Side-chain swaps in a nanobody against a DUF5615 domain-containing protein

We start with a 122-residue nanobody, modelled with its CDR loops and part of its framework against a helix of the target, a DUF5615 domain-containing protein.

Target sequence: MTKCFLKVKFIIDENISPQVAVIFRSHGLHAYHINEMKSNKKQRVKDDQLRSLTIHKGYIIVTKDDDFVKSFVSRKIPEKLIFVYGLEQKESLLTRMEEVIPDLTPLLEKHDFIEINAHEVRFPFAD

Starting nanobody: QVQLVESGGGLVQAGGSLRLSCAASGSISSIKAMGWYRQAPGKQRELVAVIRSDGTTNYADSVEGRSTISSDNAKNTVYLQLSSLKPEDTAVYYCNAYARLRGANTPLYEYWGQGTQVTVSS

Modelled complex:
């Protein structure tokens, strides 16, 4: 059975293990950890620069930083957001991402904001 | 340590076909996924195709319908058959593996080959 790749690109924020980007790619998703996108690996990417990428390049941000949730609600930036919380241990995070990733593409066609924790995938702004 | 060795690249006429091979060797306990990426000059490396240990496959839109990824798990080898080749398929093709090394509680890591050039002439 053959599946087409989703065209959208994911950026895994600094506060999430770079191995999440590897897991995304192993499932056929176009994903980068922010550290893979830096020309200078010591350079920090500010939140406004990351938000700008979502406007101009169509990236979806995956983050644990609830400031992105606040800016999504108030400014619709980023335009699509995956917020991860309650997954503080690396092994739990990686296992959970493996579980959820097969469902992400169809969910992102319907939802601009997805929350992921250890137990559920939530859609706080679904109609 | 893991080594990935690509082969099968070269110069081909538009409309032709190539079969790329990549063999993984080293102290590997399991391979979760193997795949192919490509990078044209001045462009970012992009995923072309991936096959997971459960047999699931995914393809980039640009090669959908004219490529087949397969594996020989006994040899830790992945193959990419490309057909109906176009000049825009010209790139360095990299083998990739997401794998666990032997040992107690070893993590999964991503490994890359050195790449093999594919050039499609019109």
């Amino acid at each position: 059975m053959t599946k087409c790749f989703l065209k959208v690109k994911f950026i895994i924020d600094e506060n999430i293990s770079p191995q999440v980007a590897v897991i995304f790619r192993s499932h056929g998703l176009h994903a980068y950890h922010i550290n893979e996108m830096k020309s200078n690996k010591k350079q920090r990417v500010k939140d406004d620069q990351l938000r700008s990428l979502t406007i101009h390049k169509g990236y979806i941000i995956v983050t644990k930083d609830d400031d992105f949730v606040k800016s999504f609600v108030s400014r619709k930036i980023p335009e699509k957001l995956i917020f991860v919380y309650g997954l503080e241990q690396k092994e739990s995070l990686l296992t959970r991402m493996e579980e959820v990733i097969p469902d992400l593409t169809p969910l992102l066609e319907k939802h601009d904001f997805i929350e992921i924790n250890a137990h559920e995938v939530r859609f706080p702004f679904a109609d | 340590q893991v080594q990935l060795v690509e082969s099968g690249g070269g110069l081909v006429q538009a409309g032709g076909s190539l079969r790329l091979s990549c063999a993984a060797s080293g102290s590997i306990s399991s391979i979760k996924a193997m795949g192919w990426y490509r990078q044209a000059p001045g462009k970012q490396r992009e995923l072309v195709a991936v096959i997971r240990s459960d047999g699931t496959t995914n393809y980039a839109d640009s090669v959908e319908g004219r490529s087949t990824i397969s594996s020989d798990n006994a040899k830790n080898t992945v193959y990419l058959q490309l057909s109906s080749l176009k000049p825009e398929d010209t790139a360095v093709y990299y083998c990739n593996a997401y794998a666990r090394l032997r040992g107690a509680n070893t993590p999964l890591y991503e490994y890359w080959g050195q790449g093999t050039q594919v050039t499609v002439s019109s």

All structures and binding effects here are computed predictions, not experimental findings. Numbering runs sequentially along each chain, without an antibody scheme.

In the binder's CDR2, Arg52 hydrogen-bonds to target Ser26 and His27 and forms a salt bridge with Glu98. Ala33 of CDR1 rests on that same serine. In CDR3, Tyr98 covers target Val22 and Ile23, Leu108 makes a backbone hydrogen bond to Gln19, and Glu110 pairs with Arg25. This nanobody is our first template, meaning the best design so far, on which the next swaps are made.

1. We swap binder Arg52 to Trp and Tyr59 to Phe, both in CDR2. The pair is predicted to reduce affinity greatly. Tryptophan cannot reproduce arginine's salt bridge or its several hydrogen bonds, whereas Tyr59 has no steady contact to lose. That casts suspicion on position 52, but the variant has no reliable pose and the swaps come together.

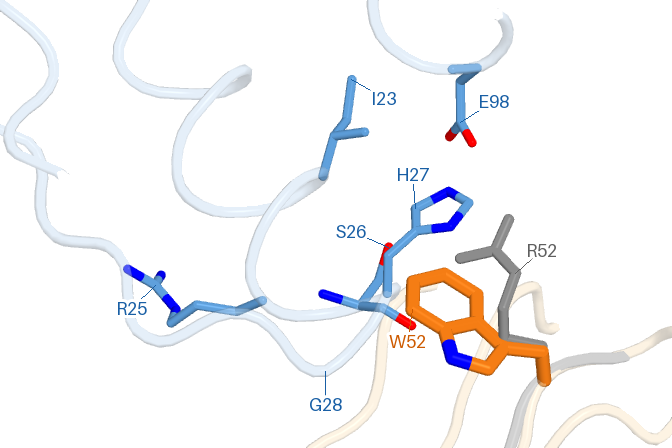
Arg52 to Trp, overlaid on the template's pose, with the old side chain gray, the new one orange, and target residues including Ser26, His27 and Glu98 blue. Here and below, any dashes link polar atoms that lie close in one sampled model; the description keeps to bonds found in a majority of the models.

2. In CDR3, we change Glu110 to Lys. For predicted binding, this is very harmful. The glutamate lies against target Val22 and pairs with Arg25. Lysine would put two positive charges together, which may explain why no convincing complex emerges.

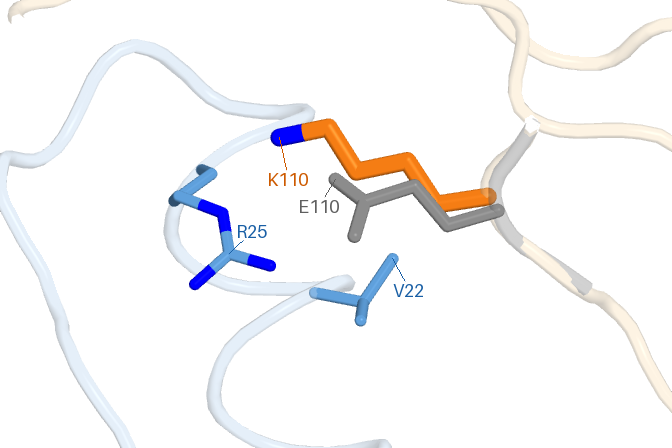
Glu110 to Lys, overlaid on the template's pose beside target Val22 and Arg25.

3. Next is Ala99 to Val, also in CDR3. The modelled interface is far better than the template's, so this design takes over. Neither side chain holds a steady contact with the target, although binder Leu108 now packs against target Ile23. The larger, branched valine may shape the loop from within, but direct contacts do not explain so large a gain.

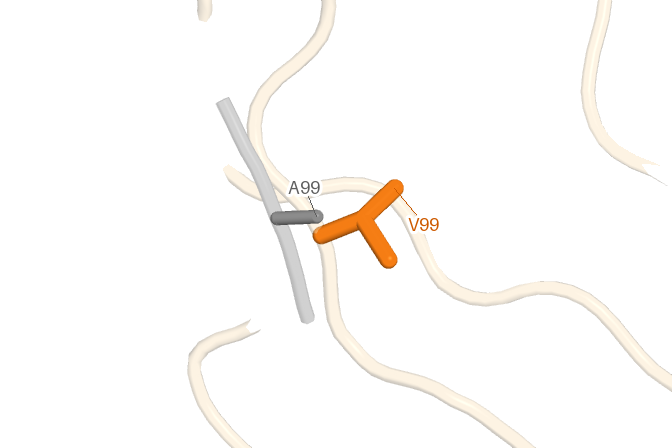
Ala99 to Val, with no target residue near enough to draw.

4. With Ala33 to Leu in CDR1, binding is expected to fall sharply. Alanine's methyl group sits against target Ser26, and the leucine variant cannot be placed with confidence. The likely reading is that this spot has too little room for leucine.

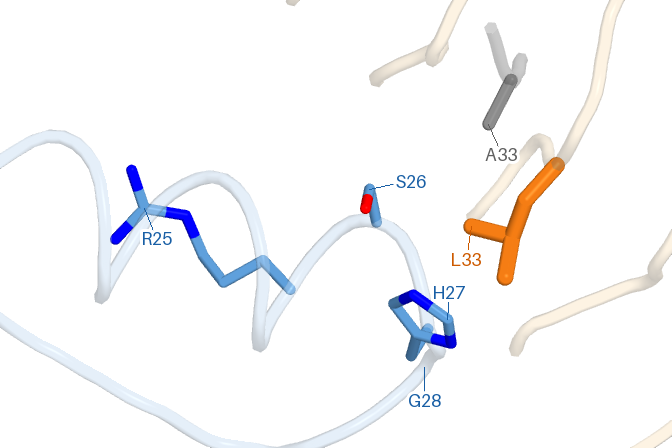
Ala33 to Leu, with target Arg25, Ser26, His27 and Gly28.

5. Back in CDR2, we combine Asn58 to Asp with Tyr59 to Leu. Together they lower predicted affinity. Asn58 rests on target Phe5 and Gly28, whereas aspartate only grazes Lys3, Cys4 and His27. Position 59 stays marginal. Binder Lys32 gains hydrogen bonds to target Ser26 and His27, but Ala33 loses its contact with Ser26, so lost packing may outweigh the new bonds.

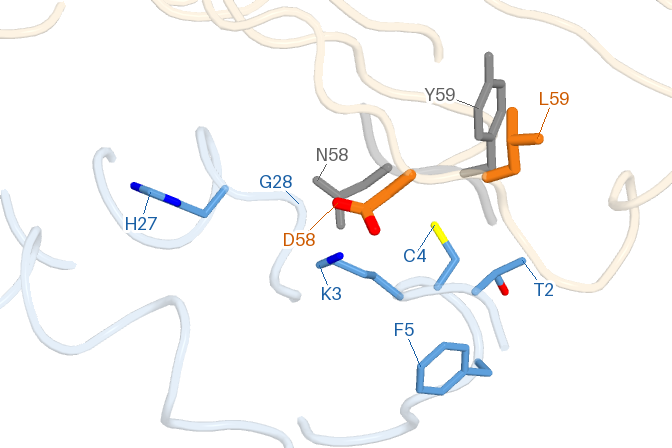
Asn58 to Asp and Tyr59 to Leu, with target Cys4, Phe5, His27 and Gly28.

6. Now we swap Arg52 to Asp on its own. In the model, this badly damages binding. The template's arginine lies against target His27 and hydrogen-bonds to the backbone of Ser26. Aspartate is shorter, negative and unable to donate that bond, which plausibly accounts for the lack of a dependable pose.

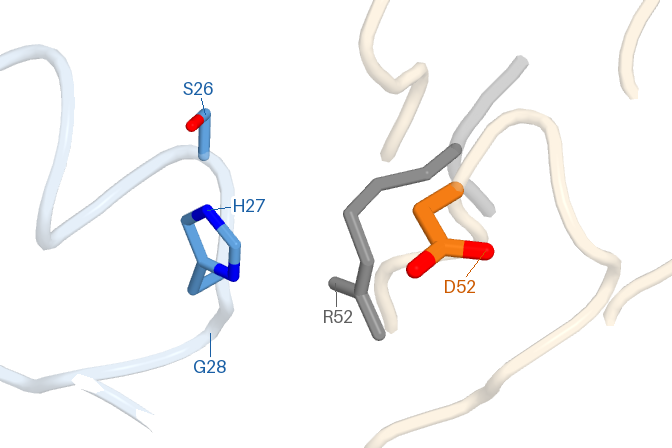
Arg52 to Asp, with target Ser26, His27 and Gly28.

7. For Leu108 to Gly in CDR3, the computed interface is far worse than the template's. Leucine covers target Val22 and Ile23 while its backbone bonds to Gln19. Glycine could in principle keep that bond, yet the complex becomes uncertain. Lost hydrophobic contact, a floppier loop or both could be responsible.

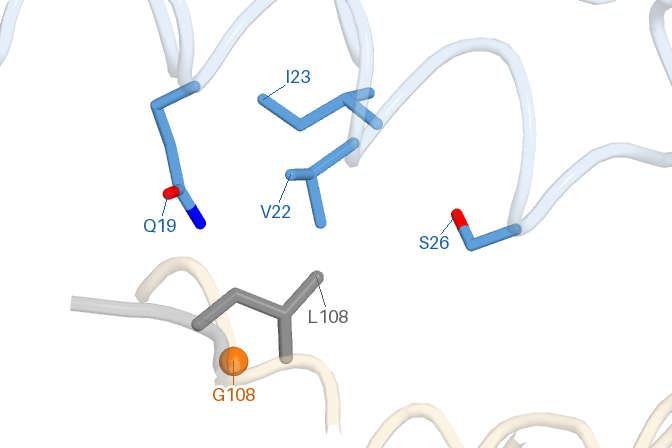
Leu108 to Gly, with target Gln19, Val22 and Ile23.

8. With Arg100 to Gly in the same loop, binding is expected to stay about level. Neither residue engages the target steadily. Elsewhere, gains and losses seem to cancel: binder Arg52 adds hydrogen bonds and Val50 adds packing, while Lys32 loses a salt bridge to target Glu98 and Leu108 slips off Val22. We keep Arg100.

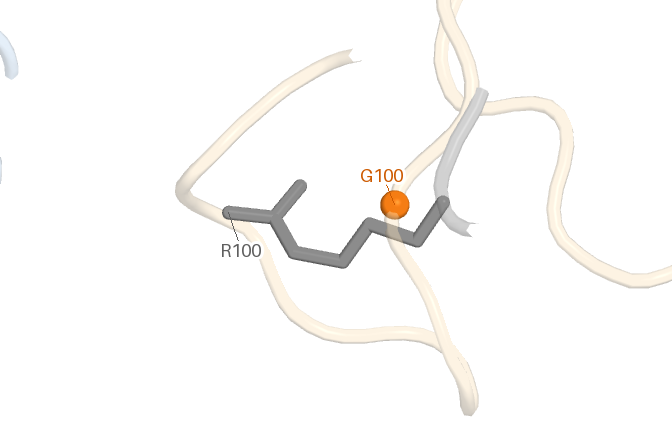
Arg100 to Gly, with no target residue within drawing range.

9. We pair Val50 to Ser with Tyr59 to Leu in CDR2. The combination is predicted to be roughly neutral for affinity. Both positions at most brush the target, before and after, and new hydrogen bonds from binder Lys32 and Asn58 to target His27 bring no clear advantage. The template stays. Since Leu59 is tolerated here, Asp58 becomes the likelier problem in design 5.

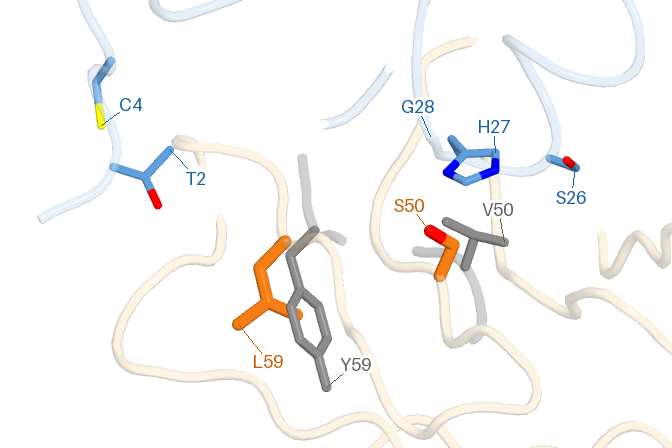
Val50 to Ser and Tyr59 to Leu, with target Thr2, Ser26, His27 and Gly28.

10. In CDR3, we swap Tyr98 to Gln and Leu108 to Thr. Predicted binding suffers heavily. The template's Tyr98 spreads over target Val22, Arg25 and Ser26, with Leu108 on Val22 and Ile23. Smaller, more polar side chains probably cover this helix poorly, though we have no trustworthy pose and cannot divide the blame.

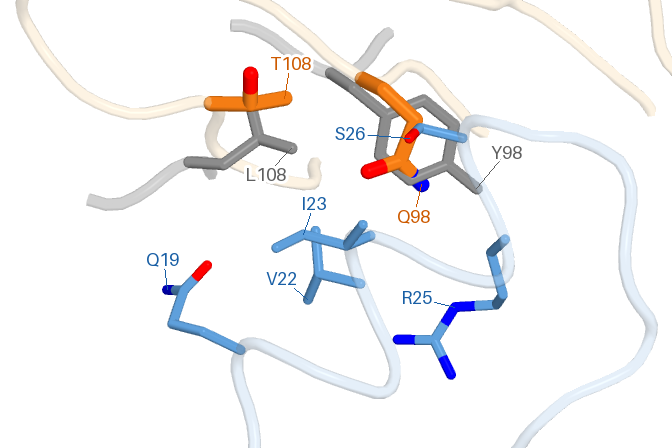
Tyr98 to Gln and Leu108 to Thr, with target Val22, Ile23, Arg25 and Ser26.

11. Next come Arg52 to Trp and Leu108 to Phe. The modelled interface is much poorer than the template's. Bulky rings replace both the hydrogen-bond donor at target Ser26 and the aliphatic contact on Val22 and Ile23, and no clear binding arrangement results. Trp52 also appears in design 1, so we learn little about Phe108 itself.

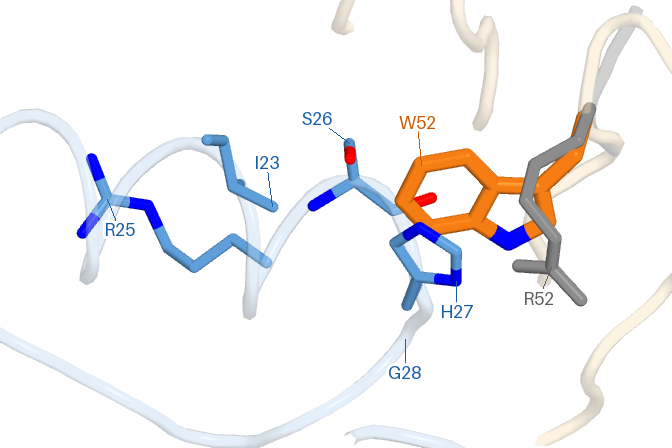
Arg52 to Trp, overlaid on the template's pose near target Ser26 and His27.

12. With Tyr98 to Leu and Arg100 to Ile, binding is expected to drop steeply. The variant's placement is unreliable, but we know that Tyr98 lies across the target helix, while Arg100 has no steady contact and tolerates glycine. Losing the ring is therefore the more plausible cause.

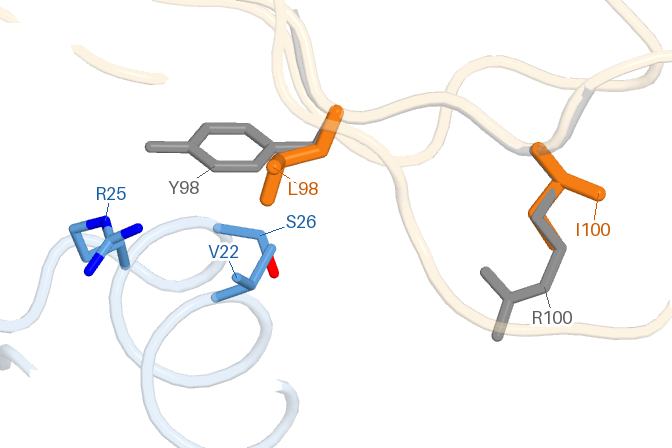
Tyr98 to Leu and Arg100 to Ile, overlaid on the template's pose by target Val22, Arg25 and Ser26.

13. We now take Tyr59 to Phe alone. Predicted affinity is essentially unchanged, and we keep the tyrosine. Removing the hydroxyl costs only a glancing contact with target Thr2. This strengthens the inference that Trp52 does the damage in design 1.

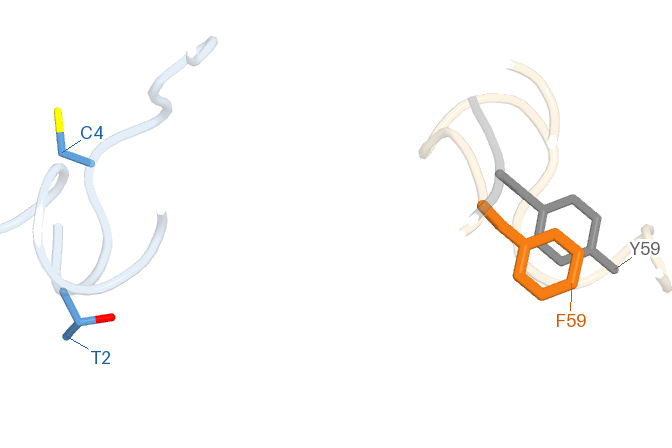
Tyr59 to Phe, with target Thr2 and Cys4.

14. In CDR3, we change Pro107 to Asp. This benefits predicted binding. Proline only skims target Gln19, whereas aspartate packs against it and forms a salt bridge with Lys90. The added charge pair is a likely source of the gain, and Asp107 joins Val99 in the template.

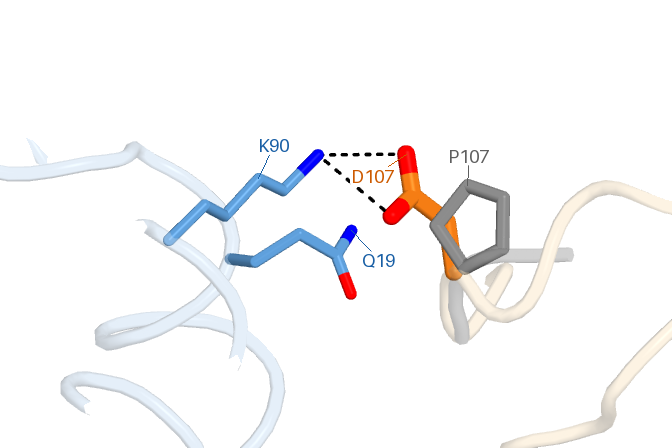
Pro107 to Asp, with target Gln19 and Lys90.

15. We combine Tyr98 to Leu with Asp107 to Pro. The computed interface falls far below the template's. Proline gives up the bridge to target Lys90, but that alone merely returns us to design 3, which has a well-defined pose. This variant has none, suggesting that leucine cannot replace the ring over Val22, Arg25 and Ser26.

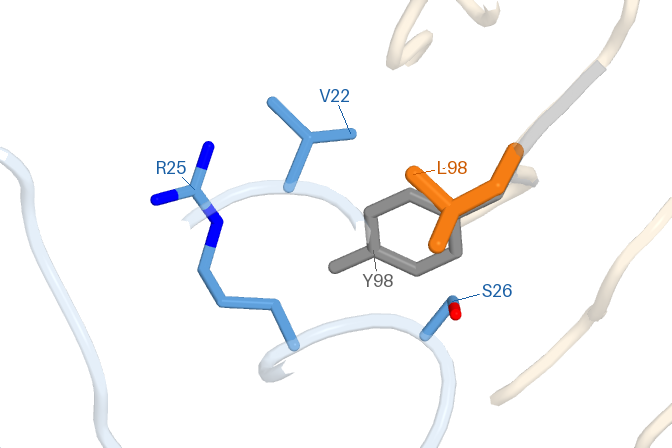
Tyr98 to Leu, overlaid on the template's pose with target Val22, Arg25 and Ser26.

16. With Glu110 to Asn, binding is expected to weaken greatly. The salt bridge to target Arg25 disappears, and the shorter, neutral asparagine finds no steady partner. Binder Ala33 and Leu47 also lose their packing on target Ser26 and Gly28. Alongside design 2, this suggests that avoiding repulsion is not enough and that the charge pair itself matters.

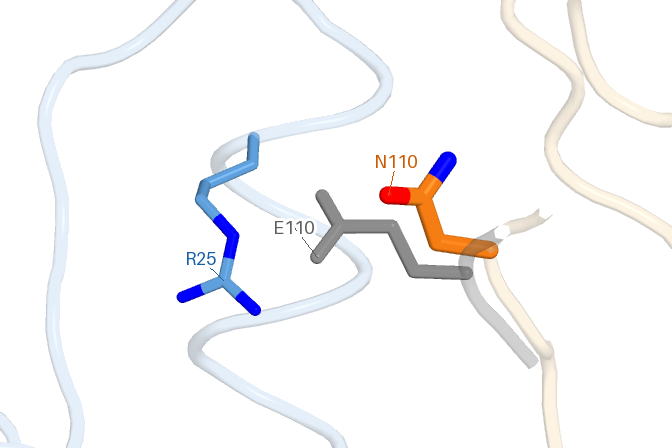
Glu110 to Asn, with target Arg25.

17. We swap Asp107 to Gly. The change is predicted to reduce affinity. Glycine loses the bridge to target Lys90 and hardly reaches Gln19, although binder Asn58 gains packing on target Gly28. Since both rigid proline and flexible glycine trail aspartate, its advantage probably comes from its side-chain contacts.

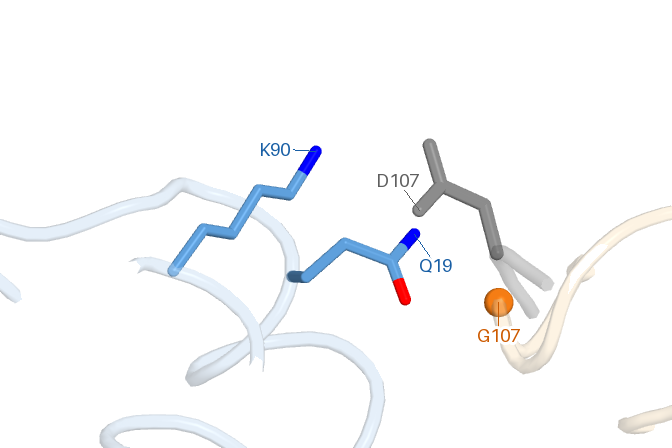
Asp107 to Gly, with target Gln19 and Lys90.

18. We pair Asn58 to Ile with Tyr98 to Phe. Together they help predicted binding, and both enter the template. Phenylalanine keeps the packing on target Val22, Arg25 and Ser26, while position 58 still only grazes His27. Binder Arg52 gains hydrogen bonds to Ser26 and His27 and replaces Lys32 as the partner of target Glu98. That rearrangement may explain the gain, but we cannot credit either swap alone.

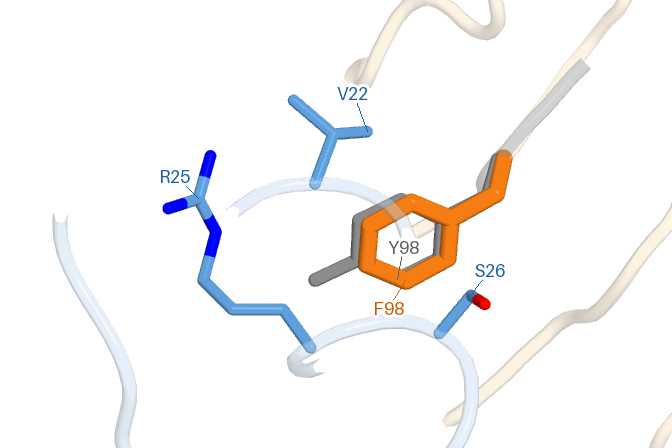
Tyr98 to Phe, with target Val22, Arg25 and Ser26.

Design 18 is the best overall, carrying Asn58 to Ile, Tyr98 to Phe, Ala99 to Val and Pro107 to Asp. Its interface is confidently modelled, and it is predicted to bind far better than the starting nanobody.

Final nanobody: QVQLVESGGGLVQAGGSLRLSCAASGSISSIKAMGWYRQAPGKQRELVAVIRSDGTTIYADSVEGRSTISSDNAKNTVYLQLSSLKPEDTAVYYCNAFVRLRGANTDLYEYWGQGTQVTVSS

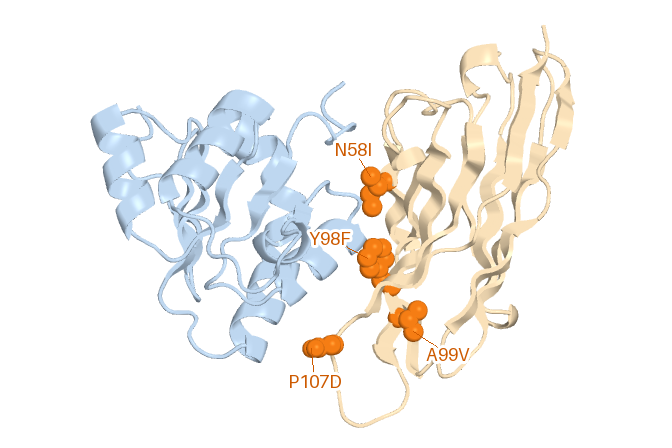
The final complex, with the target pale blue, the binder pale orange and side chains that differ from the start as orange spheres.

So what does this target want? The predictions favor a binder that covers the helix around target Val22 and Ser26 and matches the surrounding charges. That means an aromatic ring at binder position 98, with no need for a hydroxyl, a small residue at 33, and leucine at 108. Around them, binder Arg52 engages target Ser26, His27 and Glu98, while Glu110 pairs with target Arg25 and Asp107 with target Lys90. Valine at 99 is strongly favored, apparently for an indirect reason, and isoleucine at 58 is supported only together with Phe98.

Binder positions 50, 59 and 100 accept some changes without gain. The predictions argue against crowding position 33, removing the ring at 98, stripping the side chain from 108, or giving up the complementary charges at 52, 107 and 110.